Interviewer: What is the target, and which part of it is the site?

Designer: It is a FabA/FabZ beta-hydroxyacyl-(acyl-carrier-protein) dehydratase from Desulfovibrionaceae. The site spans helices, loops and strands, and mixes hydrophobic and polar residues.

Interviewer: The target sequence is: MDLRNHIENSATTLESRDGAYTRSFCFKPDFPGFDGHFPDNPILPGVVQVLLGELSSLIGLSAEYPNKKFTLESVTRCKFLRPVKPDETLCLKFTIKAKELKYITICSLTVNGETAASYQLIFSPKADL

The starting binder is an antibody Fv with these heavy and light variable domains: VH: EVQLVQSGAEVKKPGSSVKVSCKASGGTFRRYAISWVRQAPGQGLEWMGAIYPRRGTTNYAQKFQGRVTITADESTSTAYMELSSLRSEDTAVYYCARGSLWSSAGGYWGQGTLVTVSS VL: NFMLTQPHSVSESPGKTVTISCTRSSGDLVINGVQWYQQRPGSAPTTVIYEFIIRPSGVPDRFSGSIDSSSNSASLTISGLKTEDEADYYCQSLDISTRYYVFGGGTKLTVL

This is the structural model for those sequences.
């Protein structure tokens, strides 16, 4: 089972309320994203934390713009403020802003209300070629 | 406790091949990536490639593509790196390192294997 | 393909603080992780920082890491310098698209 399937199986349904999207994740110790990261101190990789936002943002973008497809261009303003461990409930919240031909999701991940990560994802629509 | 023990130093002629072993003890072998990193005398660290034993997946740095083969044997918890068509500039210390798909930062490096290529 | 650039050498007196930079030439450093390794002469490298800021067990808290996404760089800071900190220091990152590990050129720290 690939990493994306493990993530989706550990996720709640994406919810939308008042212009914000939320989704929760809980990763057990056997989650492959912890493999080798690190012995006796499993920590959710920063790249996986960003992947949570990307996968969830694509769901939100598809809901708001059903006739468009999107590609992630870049990640900006990224901060990691505490480690995320197995069995912790990780809450993702994001909003979507459209500016010119770019679509930006402003993401935060929290554990018990404490920020673990924040970042912005910049998407562009796929070309009609 | 995790330890990585490598095979002993080797002296090789140009054009030949060398195969270095890296035996891991402690932990679950298949849940870690094994990277191979070399260091020429007076030089920095250079990543050669990695294997992820859980899936048998390998990835090689482009510089070594076609000359390097990395394998693993789960039954003996041993990884191997074979470098062919050796040249004098391949003289280096070769390290194995146990880590993740994302880094070789598991904190566990082998002791190094000196490979000297001379005529 | 990208490069990680470190200063070739840094020096500072015992008890002082030194910072070693690691700048990624292209692609976002933040999503690829940064590790820091210490290599004393004649020894294999050891990990002092992983995932930008996390210390492995047994690494003194005078070692710290940071990231500055606006300059696409990471830093290793060593405070309260001791003579035993004299070593080469390497940063390392991943290219997620190729899954290549890339090392910085290394920084020789001299404690005078």
């Amino acid at each position: 089972m690939d990493l994306r399937n493990h993530i989706e199986n550990s996720a709640t349904t994406l919810e939308s309320r008042d212009g914000a999207y939320t989704r929760s994740f809980c990763f057990k110790p056997d989650f492959p994203g912890f493999d080798g990261h690190f012995p006796d101190n499993p920590i959710l990789p920063g790249v996986v934390q960003v992947l949570l936002g990307e996968l969830s943002s694509l769901i939100g973008l598809s809901a708001e713009y059903p006739n468009k497809k999107f590609t992630l261009e870049s990640v900006t303003r990224c901060k990691f403020l505490r480690p995320v461990k197995p069995d912790e409930t990780l809450c993702l919240k994001f909003t979507i802003k459209a500016k010119e031909l770019k679509y930006i999701t402003i993401c935060s991940l929290t554990v018990n209300g404490e920020t673990a990560a924040s970042y912005q994802l910049i998407f562009s629509p796929k070309a009609d070629l | 406790e995790v330890q990585l023990v490598q095979s002993g130093a080797e002296v090789k002629k140009p054009g030949s091949s060398v195969k270095v072993s890296c035996k891991a003890s402690g932990g679950t072998f298949r849940r870690y990536a094994i990277s191979w990193v070399r260091q020429a005398p007076g030089q920095g660290l250079e990543w050669m490639g990695a294997i992820y034993p859980r899936r048998g997946t390998t990835n090689y740095a482009q510089k070594f593509q076609g000359r390097v083969t990395i394998t693993a044997d789960e039954s003996t918890s041993t990884a191997y790196m074979e470098l062919s068509s050796l040249r004098s500039e391949d003289t280096a210390v070769y390290y194995c390192a146990r880590g993740s798909l994302w880094s070789s930062a598991g904190g566990y490096w082998g002791q190094g294997t000196l490979v000297t290529v001379s005529s | 393909n990208f490069m990680l650039t470190q200063p070739h050498s840094v020096s500072e007196s015992p008890g002082k603080t030194v910072t070693i930079s690691c700048t990624r030439s292209s692609g976002d450093l933040v999503i690829n992780g940064v590790q820091w390794y210490q290599q004393r002469p004649g020894s294999a490298p050891t990990t002092v920082i992983y995932e930008f800021i996390i210390r492995p067990s047994g690494v003194p808290d005078r070692f710290s890491g940071s990231i500055d996404s606006s300059s696409n760089s990471a830093s290793l800071t060593i405070s309260g310098l001791k003579t035993e900190d004299e070593a080469d220091y390497y940063c390392q990152s991943l290219d997620i698209s190729t899954r290549y590990y890339v090392f910085g050129g290394g920084t020789k720290l001299t404690v005078l």

How should we read the results?

Designer: Every structure and outcome here is a computational prediction, untested by experiment. Numbering runs sequentially along each chain, without an antibody numbering scheme. Binder residues are labelled heavy or light, and each variant is built on and compared with the best design so far, called the template.

Interviewer: The starting design has no reliable placement on the target, so its residues have no assignable contacts. Evaluate the effect of heavy A105W, in CDR-H3, on predicted affinity.

Designer: Predicted affinity decreases, and the substitution is dropped. The placement remains uncertain. Tryptophan may be too bulky here, though no specific clash can be identified.

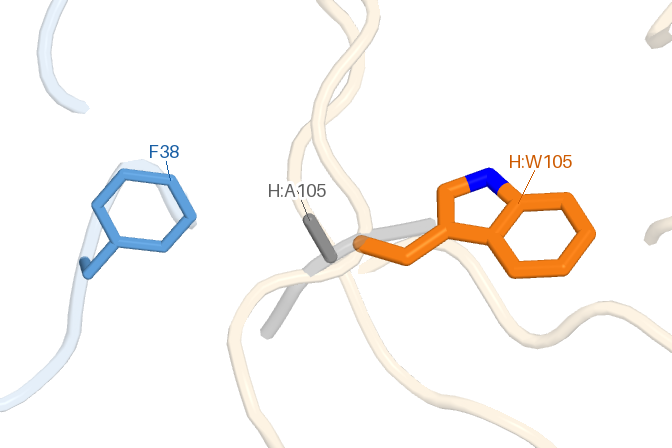
Heavy A105W is shown with target F38, with the old side chain in gray, the new one in orange and the target residue in blue. Here and below, any dashes link polar atoms that lie close in one sampled model; some don't hold up in repeat predictions, and the text doesn't count them.

Interviewer: Heavy G99 is also in CDR-H3, with no known partner. Can you tell me whether G99Y improves or worsens modelled binding?

Designer: It worsens it in the prediction, so glycine stays. There is still no dependable interface to inspect, but the loop may need glycine's flexibility or small size.

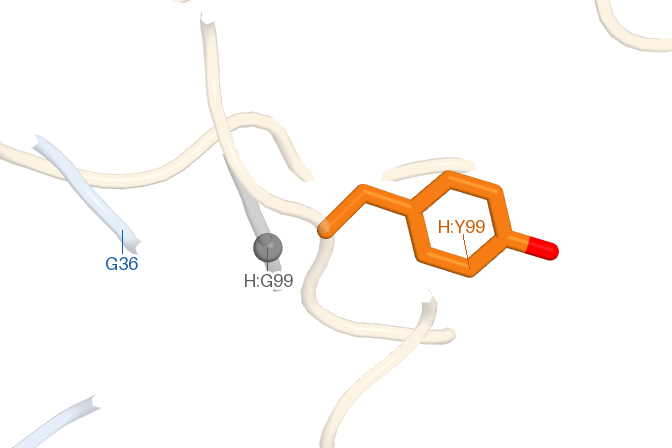
Heavy G99Y is shown with target G36.

Interviewer: Light Y50 is a framework residue whose contacts are unresolved. Pick the word for the Y50I variant's predicted binding: stronger or weaker?

Designer: Weaker, as computed, and the tyrosine is kept. Isoleucine gives up an aromatic ring and a hydroxyl, but with the complex unsettled I cannot say which matters.

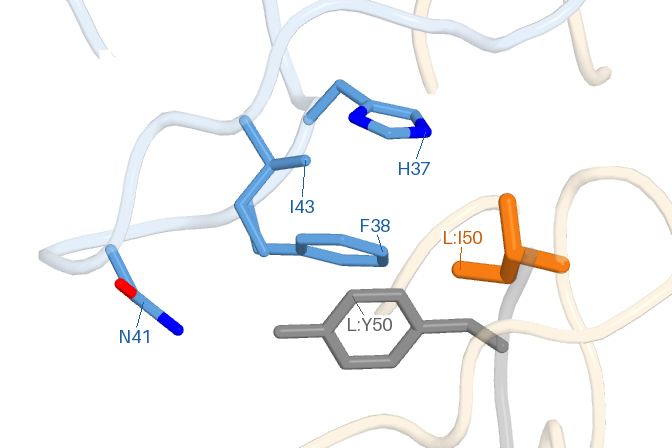
Light Y50I is shown with target H37, F38, N41 and I43.

Interviewer: Heavy Y52, in CDR-H2, has no established contacts either. True or false: compared with the template, Y52Q changes predicted binding very little.

Designer: True, the two are predicted to bind about equally. Glutamine leaves the placement unresolved, and the template is unchanged.

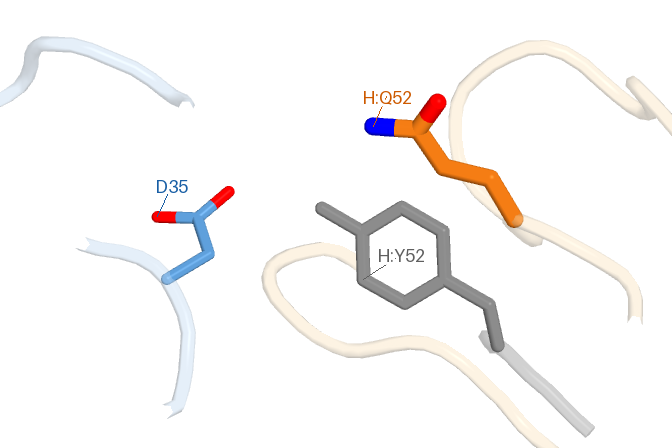
Heavy Y52Q is shown with target D35.

Interviewer: Take heavy S100G in CDR-H3 together with light I54N in CDR-L2, both at positions without known partners. Good idea or bad idea for binding?

Designer: Bad idea; predicted binding drops, and neither is kept. Glycine tends to loosen a loop, and asparagine replaces a hydrophobic side chain with a polar one. No trustworthy contacts emerge, and either change could be responsible.

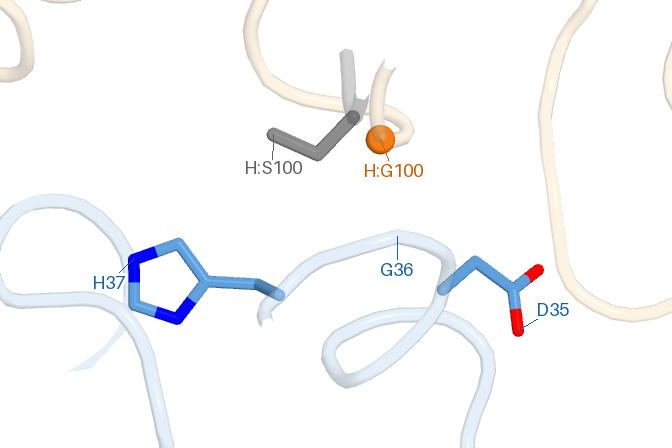
Heavy S100G is shown with target D35, G36 and H37.

Interviewer: Back in CDR-H3, heavy A105 still has no defined contact. Evaluate the effect of A105I on affinity.

Designer: There is no discernible effect on predicted affinity, so alanine stays. The binder's position is still uncertain. Taken with the tryptophan result, this suggests that moderate bulk is tolerated here but earns nothing.

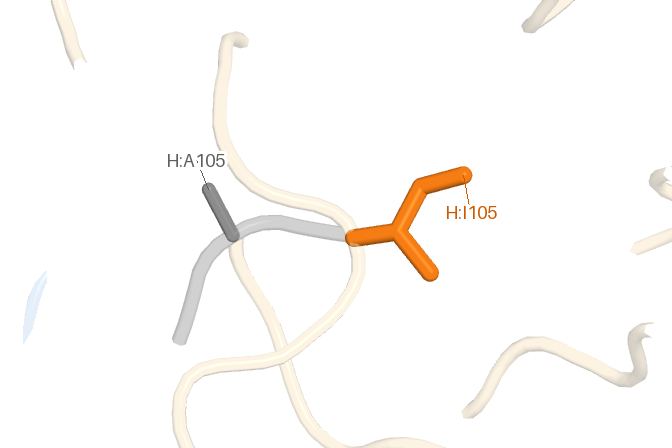
Heavy A105I is shown with the old binder laid onto the new pose and no target residue near enough to draw.

Interviewer: Heavy R31 sits in CDR-H1, its partners undetermined. Can you tell me whether R31H improves or worsens binding?

Designer: It worsens predicted binding, and arginine is retained. Histidine is shorter and mostly uncharged, so lost reach or charge is a plausible cause, though the complex is too uncertain to confirm it.

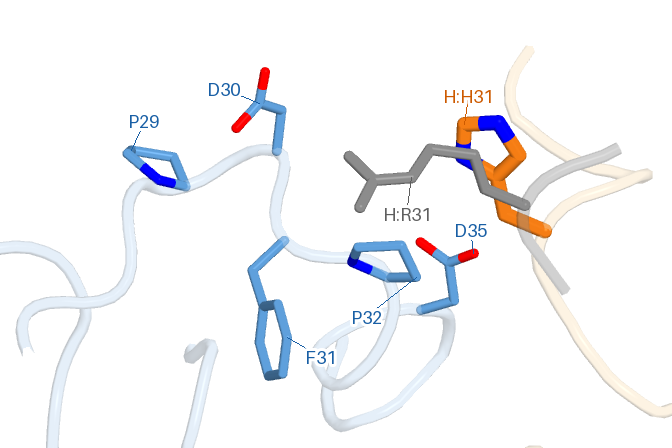
Heavy R31H is shown with target P29, D30, F31, P32 and D35.

Interviewer: Light R99, in CDR-L3, likewise has no assignable contact. Is the R99Y variant's binding expected to be stronger or weaker?

Designer: Stronger, by the prediction, and this variant becomes the template. The binder now takes a defined position on the target, yet light Y99 makes no consistent contact with it. The contacts do not explain the gain; an effect on loop shape is one possibility.

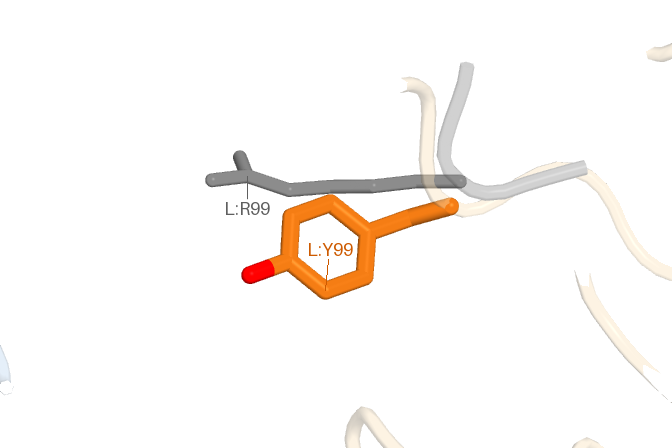
Light R99Y is shown with no target residue close enough to draw.

Interviewer: In this template, heavy W102 in CDR-H3 nestles against target L3, H37, P45, V47 and V48, and hydrogen-bonds to the backbone of target G33. Light I96, in CDR-L3, rests on target V47. True or false: heavy W102H with light I96F changes binding very little.

Designer: False; predicted binding deteriorates sharply, and the pair is discarded. The defined placement is lost. Histidine probably cannot fill the largely hydrophobic space that tryptophan occupies, but the larger phenylalanine could also crowd the interface.

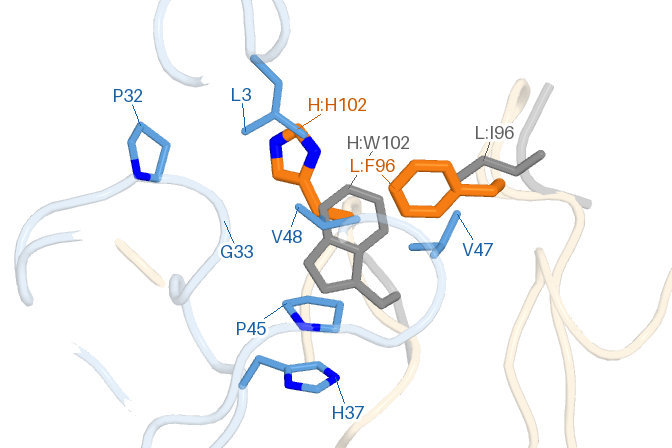
Heavy W102H and light I96F are laid onto the earlier design's pose, with target L3, P32, G33, H37, P45, V47 and V48.

Interviewer: Now pair heavy W102H with light P56F, in CDR-L2. The tryptophan starts with the same contacts, while the proline has no lasting contact with the target. Good idea or bad idea?

Designer: Bad idea; modelled binding falls steeply, and the template stands. Again the binder has no settled position. Heavy W102H is common to both pairs, which makes it the likely cause, although neither variant tests it alone.

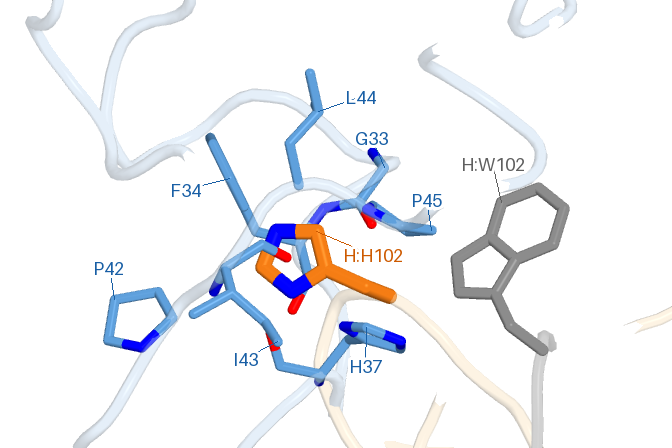
Heavy W102H is laid onto the earlier design's pose, with target G33, F34, H37, P42, I43, L44 and P45.

Interviewer: Heavy S104, in CDR-H3, makes no persistent contact with the target. Evaluate the effect of S104L on affinity.

Designer: Predicted affinity increases, and the substitution joins the template. Leucine has no regular target partner either, but the binder shifts. Heavy L101 now meets target M1, light S69 meets target S74, and light I96 reaches target L3. Meanwhile, heavy R31 loses its packing against target D30 and its hydrogen bonds to the backbone of target P29 and F31. The leucine may reshape CDR-H3 so that the overall fit improves despite those losses.

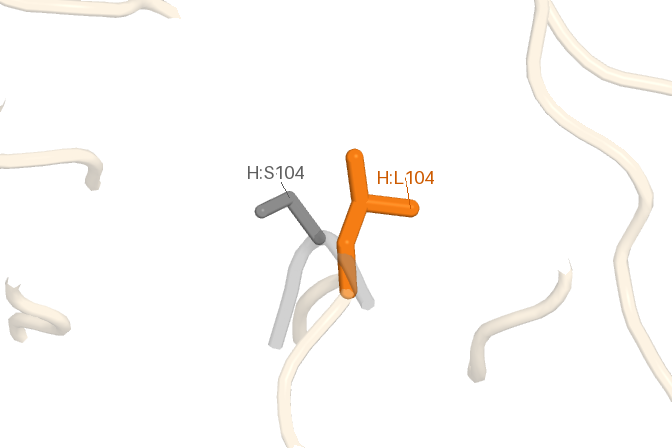
Heavy S104L is shown with no target residue within drawing range.

Interviewer: Light I31, in CDR-L1, lies against target L51. Can you tell me whether I31L improves or worsens binding?

Designer: It improves predicted binding and is carried forward. The leucine sits against target L72 instead, and light F52 gains contact with target F80. Hydrophobicity hardly changes, so shape is the likelier reason: moving the branch away from the backbone may let the side chain and its loop settle differently.

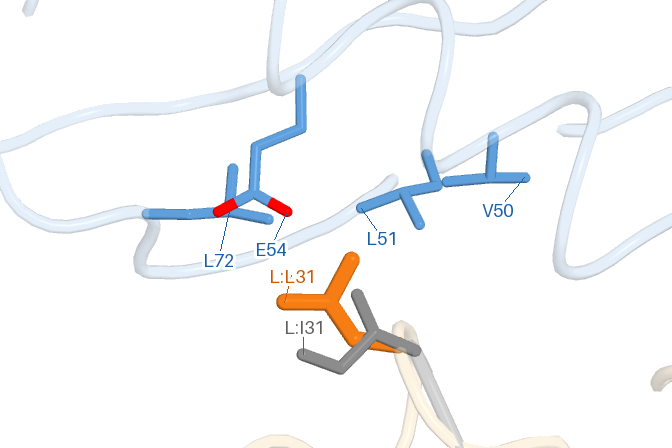
Light I31L is shown with target V50, L51, E54 and L72.

Interviewer: Heavy A33, in CDR-H1, has no stable target contact. Which word fits the A33V variant's binding: stronger or weaker?

Designer: Stronger, as modelled, making this the new template. Valine does not engage the target consistently either, but heavy R31 now leans on target D35, while heavy Y52 touches target P32 and hydrogen-bonds to D35. I infer that the added bulk supports the neighbouring loops from within the antibody.

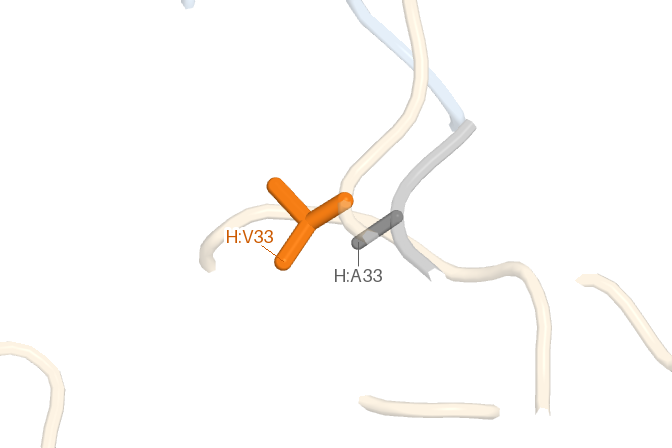
Heavy A33V is shown with no target residue near enough to include.

Interviewer: Heavy R55, in CDR-H2, only grazes target P32, and light L31 in CDR-L1 now contacts target V50 and L72. True or false: heavy R55Y with light L31K changes binding very little.

Designer: False; predicted binding improves, and both are kept. Heavy Y55 lies against target M1 and P32, nonpolar surfaces that suit an aromatic ring. Light K31 trades hydrophobic packing for a salt bridge with target E54 and, like leucine, has no branch next to the backbone.

Elsewhere, heavy Y52 swaps its packing against target P32 for a hydrogen bond to that residue's backbone. Light D28 gains contact with target S74 and a hydrogen bond to the backbone of target V75. Heavy S100 loses touch with target H37, as does heavy W102 with target M1. Both substitutions make chemical sense, but their contributions cannot be separated.

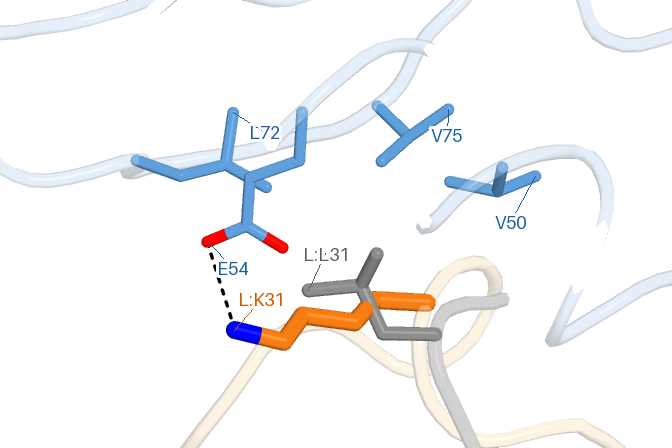
Light L31K is shown with target V50, E54, L72 and V75.

Interviewer: Which design is best overall?

Designer: That variant, which carries heavy A33V, R55Y and S104L with light I31K and R99Y. It is predicted to bind far better than the start, and its interface is modelled with confidence.

Its sequence is: VH: EVQLVQSGAEVKKPGSSVKVSCKASGGTFRRYVISWVRQAPGQGLEWMGAIYPRYGTTNYAQKFQGRVTITADESTSTAYMELSSLRSEDTAVYYCARGSLWSLAGGYWGQGTLVTVSS VL: NFMLTQPHSVSESPGKTVTISCTRSSGDLVKNGVQWYQQRPGSAPTTVIYEFIIRPSGVPDRFSGSIDSSSNSASLTISGLKTEDEADYYCQSLDISTYYYVFGGGTKLTVL

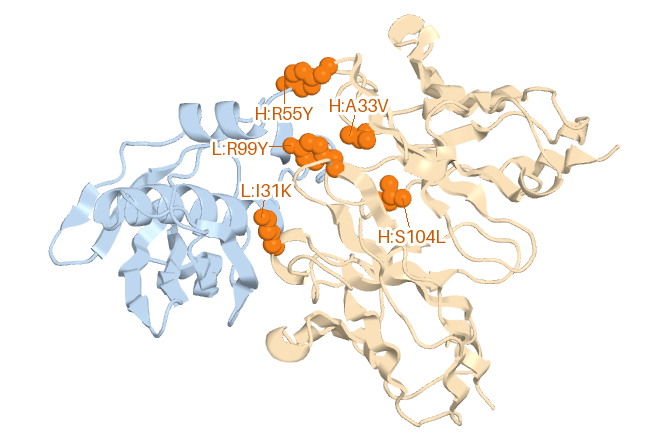
The whole final complex is shown with the target in pale blue, the binder in pale orange and the side chains that differ from the start as orange spheres.

Interviewer: So what does this target want from a binder?

Designer: The predictions favor a large aromatic anchor at heavy 102, where tryptophan fits among target L3, H37, P45, V47 and V48 and hydrogen-bonds to the G33 backbone. Beside it, they favor positive charges and hydrogen-bond donors around target D35: heavy R31 and R54 form salt bridges with it, and heavy Y52 adds a hydrogen bond. The ring of heavy Y55 covers target M1 and P32.

On the light chain, the favored design has a positive K31 facing target E54, aromatic Y50 and F52 against target F38 and F80 respectively, and aliphatic I96 against target V47 and L51. Light E51 hydrogen-bonds to target H37 and the G46 backbone. Polar light D28 and S69 hold the backbone of target V75, while light V30 rests against target V75 and C78.

The predictions also favor heavy V33, heavy L104 and light Y99, which seem to help indirectly. They disfavor large aromatics at heavy 99 and 105, histidine at heavy 31, isoleucine at light 50, and heavy S100G paired with light I54N, though those comparisons involve uncertain placements. The steepest predicted losses come in the variants that replace heavy W102, so that is the residue to be most wary of changing.